# Designing a helical binder for a Pseudomonas DUF3077 protein

The target's only phenylalanine sits among leucines and isoleucines at one end of a largely helical site. This target, a DUF3077 domain-containing protein from Pseudomonas, is paired with a 94-residue minibinder that meets it through binder helices 1 and 3. All structures and binding effects here are model predictions, not experimental findings.

Target: MSDVKLNALSATHYYNGDDRAKRIIAVSAALELIASRASSADSVHLEQEFDNLNKYADQIQAAIQQR

Starting binder: SNLSVMEIIEKSIELVIGVLGILAKGEASEEILQEVKDLHADFDALEKEFNEKVDDLPDLERSLAKSLHKQNKRSFMKLFNLAEKRLKAKIAAQ

Modelled complex:
Amino acid sequence: MSDVKLNALSATHYYNGDDRAKRIIAVSAALELIASRASSADSVHLEQEFDNLNKYADQIQAAIQQR
Amino acid sequence: SNLSVMEIIEKSIELVIGVLGILAKGEASEEILQEVKDLHADFDALEKEFNEKVDDLPDLERSLAKSLHKQNKRSFMKLFNLAEKRLKAKIAAQ
């Protein structure tokens, strides 16, 4: 069963946004992943996660742009 | 009107990144703990402005903005709660 949250950041949001909006979506997604991991248990990697934020956002955008 | 909804969201992301940076650096002091609390107050102020403006947006833009804000608030609060806890513990151990 899906909830309303699953449809909030759709591909439609990404593709209709300008480059700034696209970057904001990617960075927000990367931060959600980092925050969820940090809060669940493993804080040892936070310096690496912080240093890698832009890389994660780049990877998210690259993955969206692929077929 | 002086800040668009998307600019408010961008500033909210900067606050999330700010808390993460404090956590990643690992330094602790009363000044750093106060900085984390100030970031929380800043986030609350941005949220108030967001709520005043978001409903003026067209449907798709409003949907995106609301989803981003909800996600950013969840991220912020997770990192803020962790940062406050760790800073208090480290300060107490000094």

Each mutant is made from, and compared with, the reference: the best binder so far.

## The two contact helices

Problem: How does Leu23Ala + Leu64Tyr + Arg74Ile + Leu79Arg affect affinity?

Solution: Predicted affinity falls sharply, and no reliable complex emerges. In the reference, Leu23 meets target Leu46, Leu64 meets target His13 and Ile25, Arg74 pairs with target Glu32, and Leu79 covers target Ala35. The mutant disturbs three nonpolar contacts and removes a salt bridge, so no single edit can be blamed.

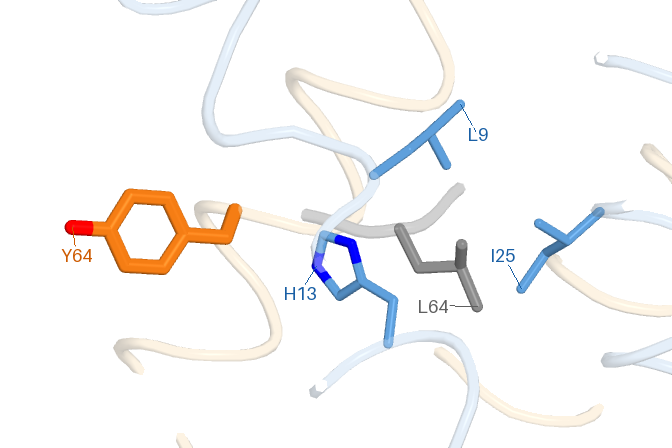
Leu64Tyr overlaid on the reference pose near target Leu9, His13 and Ile25, with the old side chain gray, the new orange and the target blue. The close-ups each come from a single predicted structure, whose polar contacts are dashed; some don't hold up in repeat predictions, and the text doesn't count them.

Problem: Is Ile17Tyr + Leu79Ile a good or bad idea?

Solution: A very bad one by prediction, again without a dependable pose. Ile17, on helix 1, normally nestles against target Leu31, Phe50 and Leu53. Tyrosine may be too bulky there, although the branched Ile79 could also fit poorly over target Ala35.

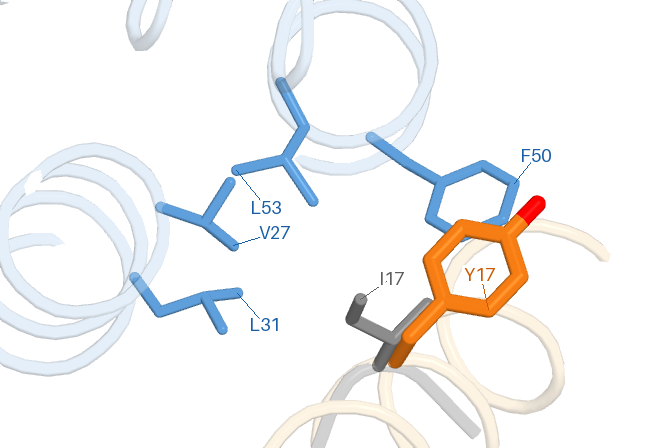
Ile17Tyr overlaid on the reference pose near target Val27, Leu31, Phe50 and Leu53.

## The edges and the middle of the site

Problem: Does Glu7Gln weaken the binder's hold?

Solution: No, the predicted hold is about the same, and the reference stays. Glu7, early in helix 1, only grazes target Arg20, and glutamine makes no lasting contact. The negative charge appears dispensable.

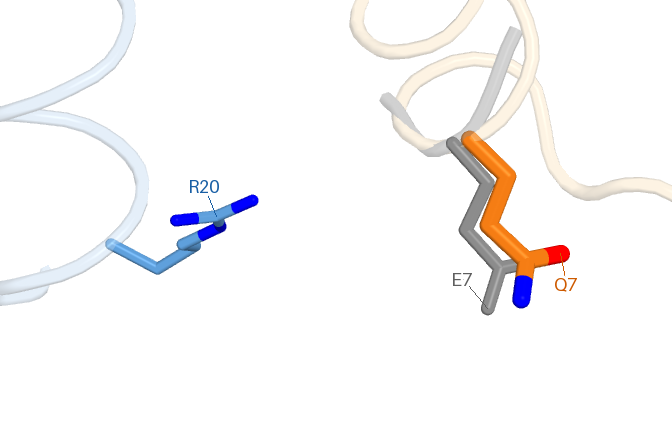
Glu7Gln beside target Arg20.

Problem: What does Val16Thr + Arg86Ala do to complex formation?

Solution: It is predicted to change little, so neither edit is kept. Threonine, shaped like valine, still rests on target Leu31. Alanine gives up Arg86's hydrogen bond to target Ser43, suggesting that this peripheral bond contributes little.

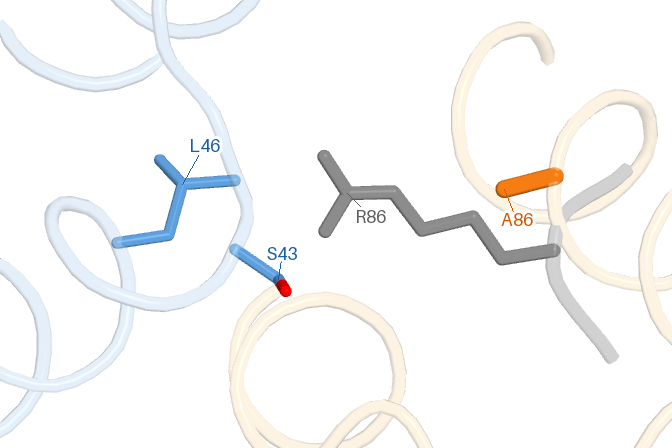
Arg86Ala near target Ser43 and Leu46.

Problem: Would Leu64Ile + Leu68Ala + Leu79Phe + Arg86Leu hurt binding?

Solution: Yes, it is predicted to hurt badly, leaving no trustworthy pose. All four edits lie on helix 3. Leu64 and Leu68 normally share target Ile25, with Leu68 also covering Ile24. Alanine could leave a hollow there, while Phe79 might crowd target Ala35, but the effects cannot be separated.

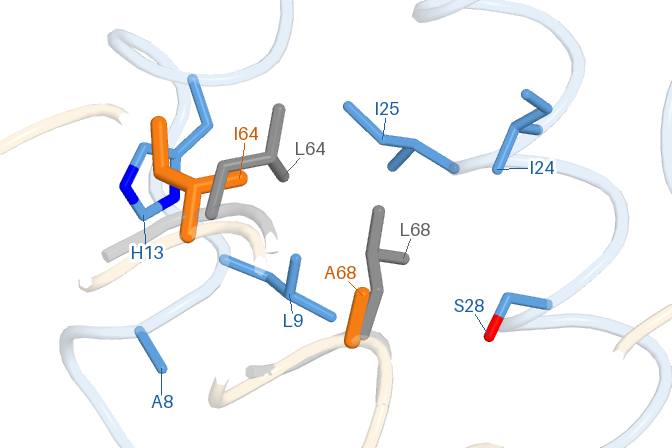
Leu64Ile + Leu68Ala overlaid on the reference pose near target Ala8, Leu9, His13, Ile24, Ile25 and Ser28.

## The phenylalanine patch and helix 3

Problem: How would you characterise the effect of Ile17Val + Ser67Ala?

Solution: Favourable: modelled binding improves, and this mutant becomes the reference. Valine keeps target Leu31 and Phe50 but no longer reaches Leu53. On helix 3, where Ser67 had no stable partner, alanine settles against target Ala8 and Leu9. That new nonpolar contact may explain the gain, though neither edit is tested alone.

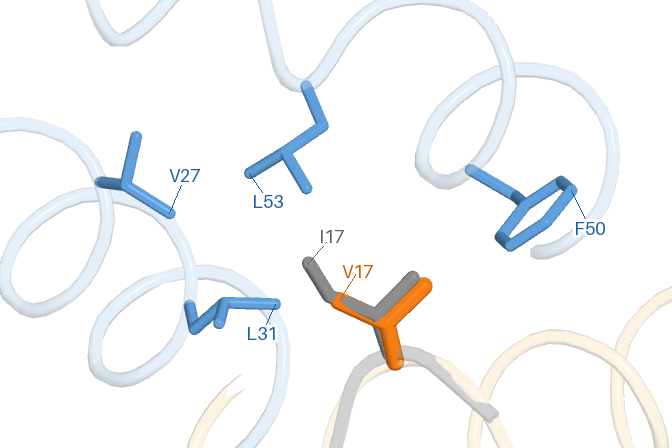
Ile17Val among target Val27, Leu31, Phe50 and Leu53.

Problem: What happens to affinity with Lys70Gln + Leu79Ile?

Solution: Predicted affinity decreases, and the reference stands. Gln70 leans on target Asn7, which lysine only brushed, and Ile79 still covers target Ala35. However, binder Ser75 and Lys78 lose their polar links to target Glu32, perhaps because helix 3 shifts. Since Ile79 permits a pose here, Tyr17 looks the likelier cause of the earlier collapse.

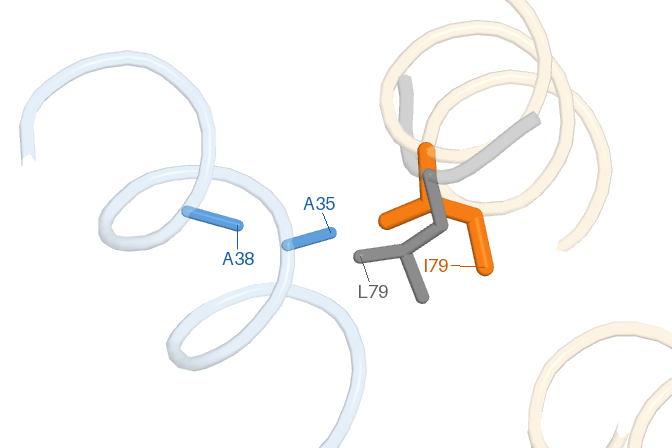
Leu79Ile beside target Ala35 and Ala38.

Problem: Good idea or bad: Glu7Pro + Val17Ile + Ala67Ser + Ser75Thr?

Solution: Good: predicted affinity rises, giving a new reference. Two edits restore starting residues, so Ile17 regains target Leu53 while Ser67 retains only glancing contacts. Proline, often tolerated near a helix's start, lies against target Arg20. Thr75 trades serine's hydrogen bond to target Glu32 for contact with Leu31, plausibly through its extra methyl group. Only Pro7 and Thr75 now differ from the start, and they share the credit.

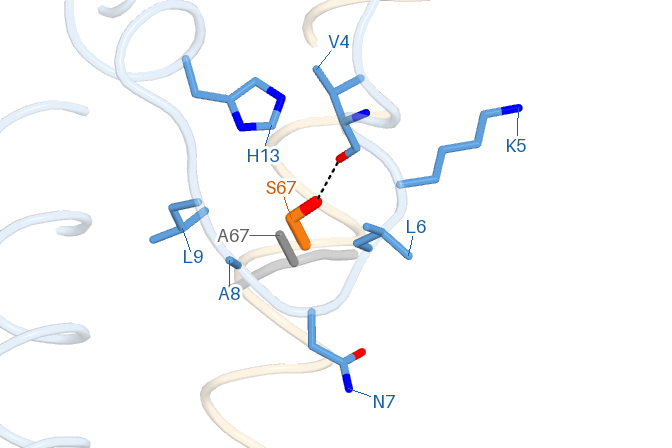
Ala67Ser near target Val4, Lys5, Leu6, Asn7, Ala8, Leu9 and His13.

Problem: Does Ile17Lys + Leu68Val + Lys78Ile + Arg86Ile loosen the hold?

Solution: Yes, the predicted hold is greatly reduced. Lys17 brings charge into a nonpolar patch and loses target Phe50, while the shorter Val68 scarcely reaches target Ile24 and Ile25. Ile78 preserves contact with target Ala35, but Ile86 cannot replace arginine's hydrogen bonds to the backbone of target Ala38, Ser39 and Ala41. The damaged packing at 17 and 68 is a plausible cause.

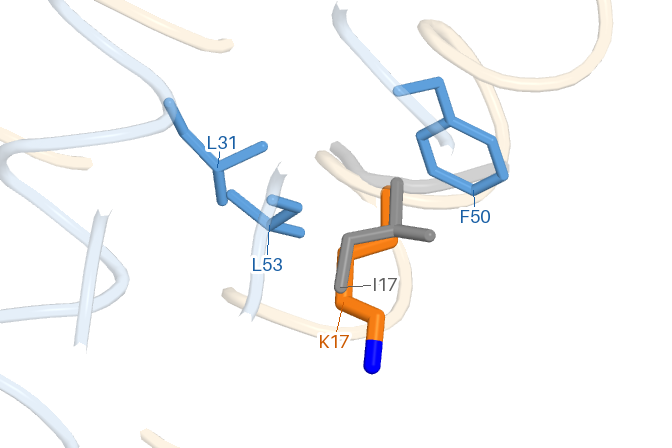
Ile17Lys among target Leu31, Phe50 and Leu53.

## Around the rim

Problem: How does complex formation respond to Met6Glu + Arg86Tyr?

Solution: It is predicted to be strongly disfavoured, with no credible pose. Met6 normally covers target Ala21 and Ile24, a poor setting for a carboxylate. Tyr86 also removes the arginine that bonds to the target's backbone. Alanine's earlier tolerance at 86 points toward Glu6, but a bulky ring could cause trouble of its own.

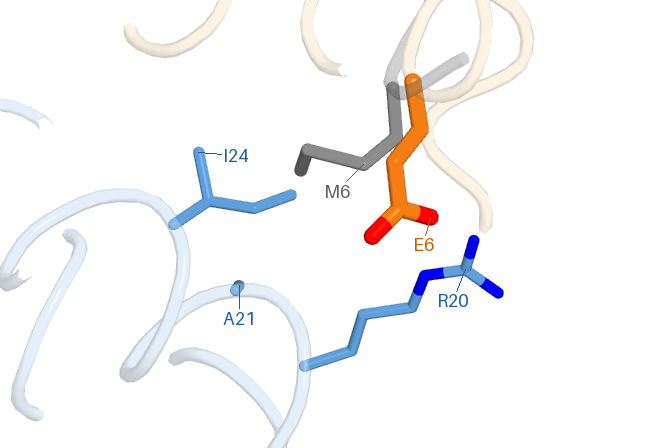
Met6Glu near target Arg20, Ala21 and Ile24.

Problem: Would Ser63Asp + Arg74Gln hurt binding?

Solution: Yes, the predicted loss is large. Asp63 keeps serine's hydrogen bond to target His13, whereas Gln74 loses the salt bridge to target Glu32. Binder Lys78 picks up a bridge to Glu32 without rescuing the mutant. The missing arginine may matter, as may the added negative charge at 63.

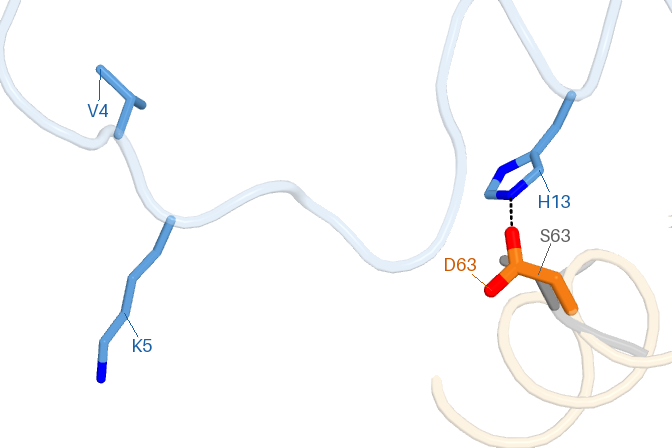
Ser63Asp near target Val4, Lys5 and His13.

Problem: What is the effect of Ala24Tyr?

Solution: Very unfavourable: modelled binding suffers, and no convincing pose remains. Ala24, on helix 1, sits against target Leu46 and Glu47. This lone edit suggests that the helices approach too closely to admit an aromatic ring.

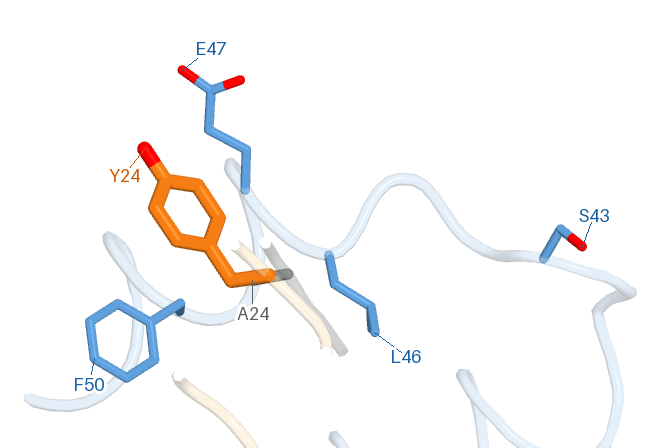
Ala24Tyr near target Ser43, Leu46, Glu47 and Phe50.

## Helix 3 near target His13

Problem: How does Leu68Ile affect affinity?

Solution: Predicted affinity decreases. Leucine reaches target Leu9, Ile24 and Ile25, while isoleucine keeps only Ile25. Binder Ser63 also loses its hydrogen bond to target His13. The two side chains are isomers, so shape appears to matter: branching close to the backbone probably fills this space less well.

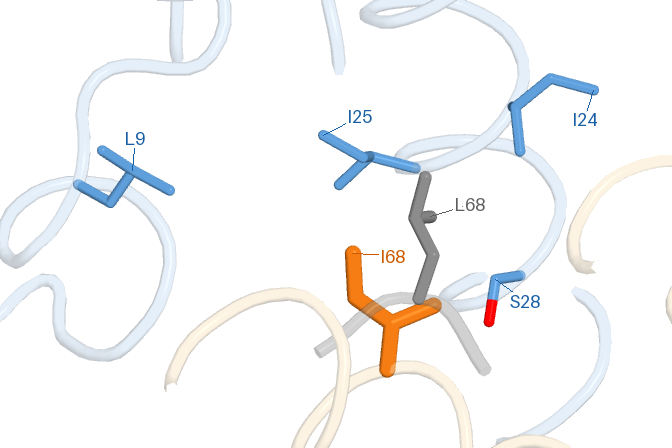
Leu68Ile among target Leu9, Ile24, Ile25 and Ser28.

Problem: Is Leu60Glu a good or bad idea?

Solution: Bad, as predicted binding drops steeply. Leu60 rests on target Asn16, which glutamate hardly reaches. Distant contacts also vanish, including binder Ala24 with target Leu46. Leucine may help seat the whole helix, though its modest direct contact does not fully explain the loss.

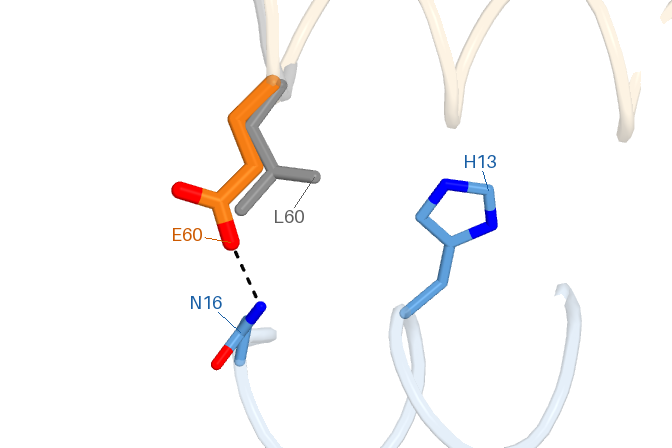
Leu60Glu near target His13 and Asn16.

Problem: Does Lys66Tyr weaken the hold?

Solution: No, the predicted hold becomes firmer, and this mutant becomes the reference. Neither lysine nor tyrosine makes lasting contact with the target, and binder Gln71 even loses a hydrogen bond to target Glu32. The contacts do not explain the improvement.

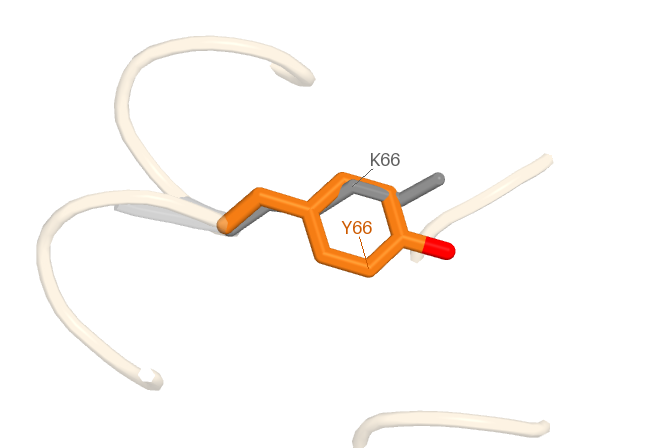
Lys66Tyr, with no target residue close enough to be drawn.

Problem: What does Leu64Glu + Leu68Asn do to complex formation?

Solution: It is predicted to be disfavoured, so the reference stays. Glu64 hydrogen-bonds to target Thr12 and Asn68 to target His13, but both abandon target Ile25, and position 68 loses Ile24 too. The new polar bonds apparently cannot repay the lost hydrophobic packing.

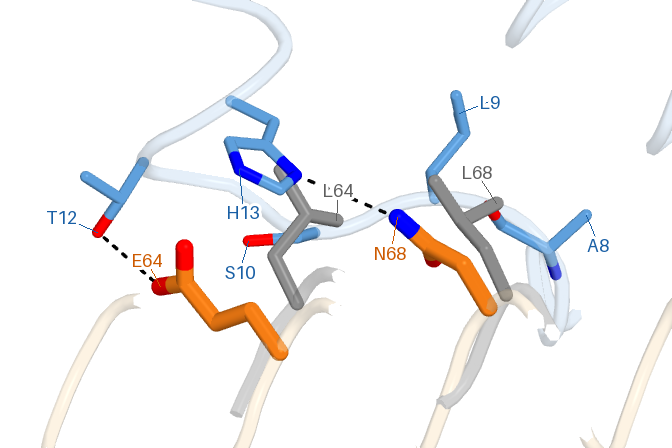
Leu64Glu + Leu68Asn near target Ala8, Leu9, Ser10, Thr12 and His13, with the reference overlaid on the mutant's pose.

## What this target wants from a binder

The best design carries Glu7Pro + Lys66Tyr + Ser75Thr. It is predicted to bind far better than the start, with a confidently modelled interface.

Final binder: SNLSVMPIIEKSIELVIGVLGILAKGEASEEILQEVKDLHADFDALEKEFNEKVDDLPDLERSLAYSLHKQNKRTFMKLFNLAEKRLKAKIAAQ

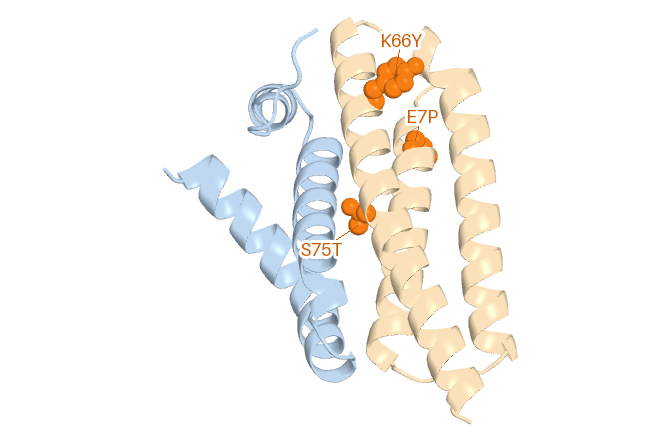
The final complex, with the target pale blue, the binder pale orange and side chains that differ from the start as orange spheres.

The predictions favour well-fitted nonpolar side chains. On binder helix 1, that means Met6 over target Ala21 and Ile24, isoleucine or valine at 17 against target Leu31 and Phe50, and a small residue at 24. On helix 3, they favour leucines at 60, 64, 68 and 79, facing target Asn16, Ile25, Ile24 and Ala35 respectively. Edits tested alone support Ala24, Leu60 and Leu68; the other preferences rest on combinations.

Among polar contacts, the predictions tentatively favour keeping binder Arg74 opposite target Glu32, while Arg86 seems less essential. Pro7 and Thr75 are favoured as a pair, and Tyr66 for reasons that remain unclear. They disfavour charge at binder positions 6, 17 and 60, aromatic bulk at 17 and 24, and trading the leucine packing at 64 and 68 for hydrogen bonds.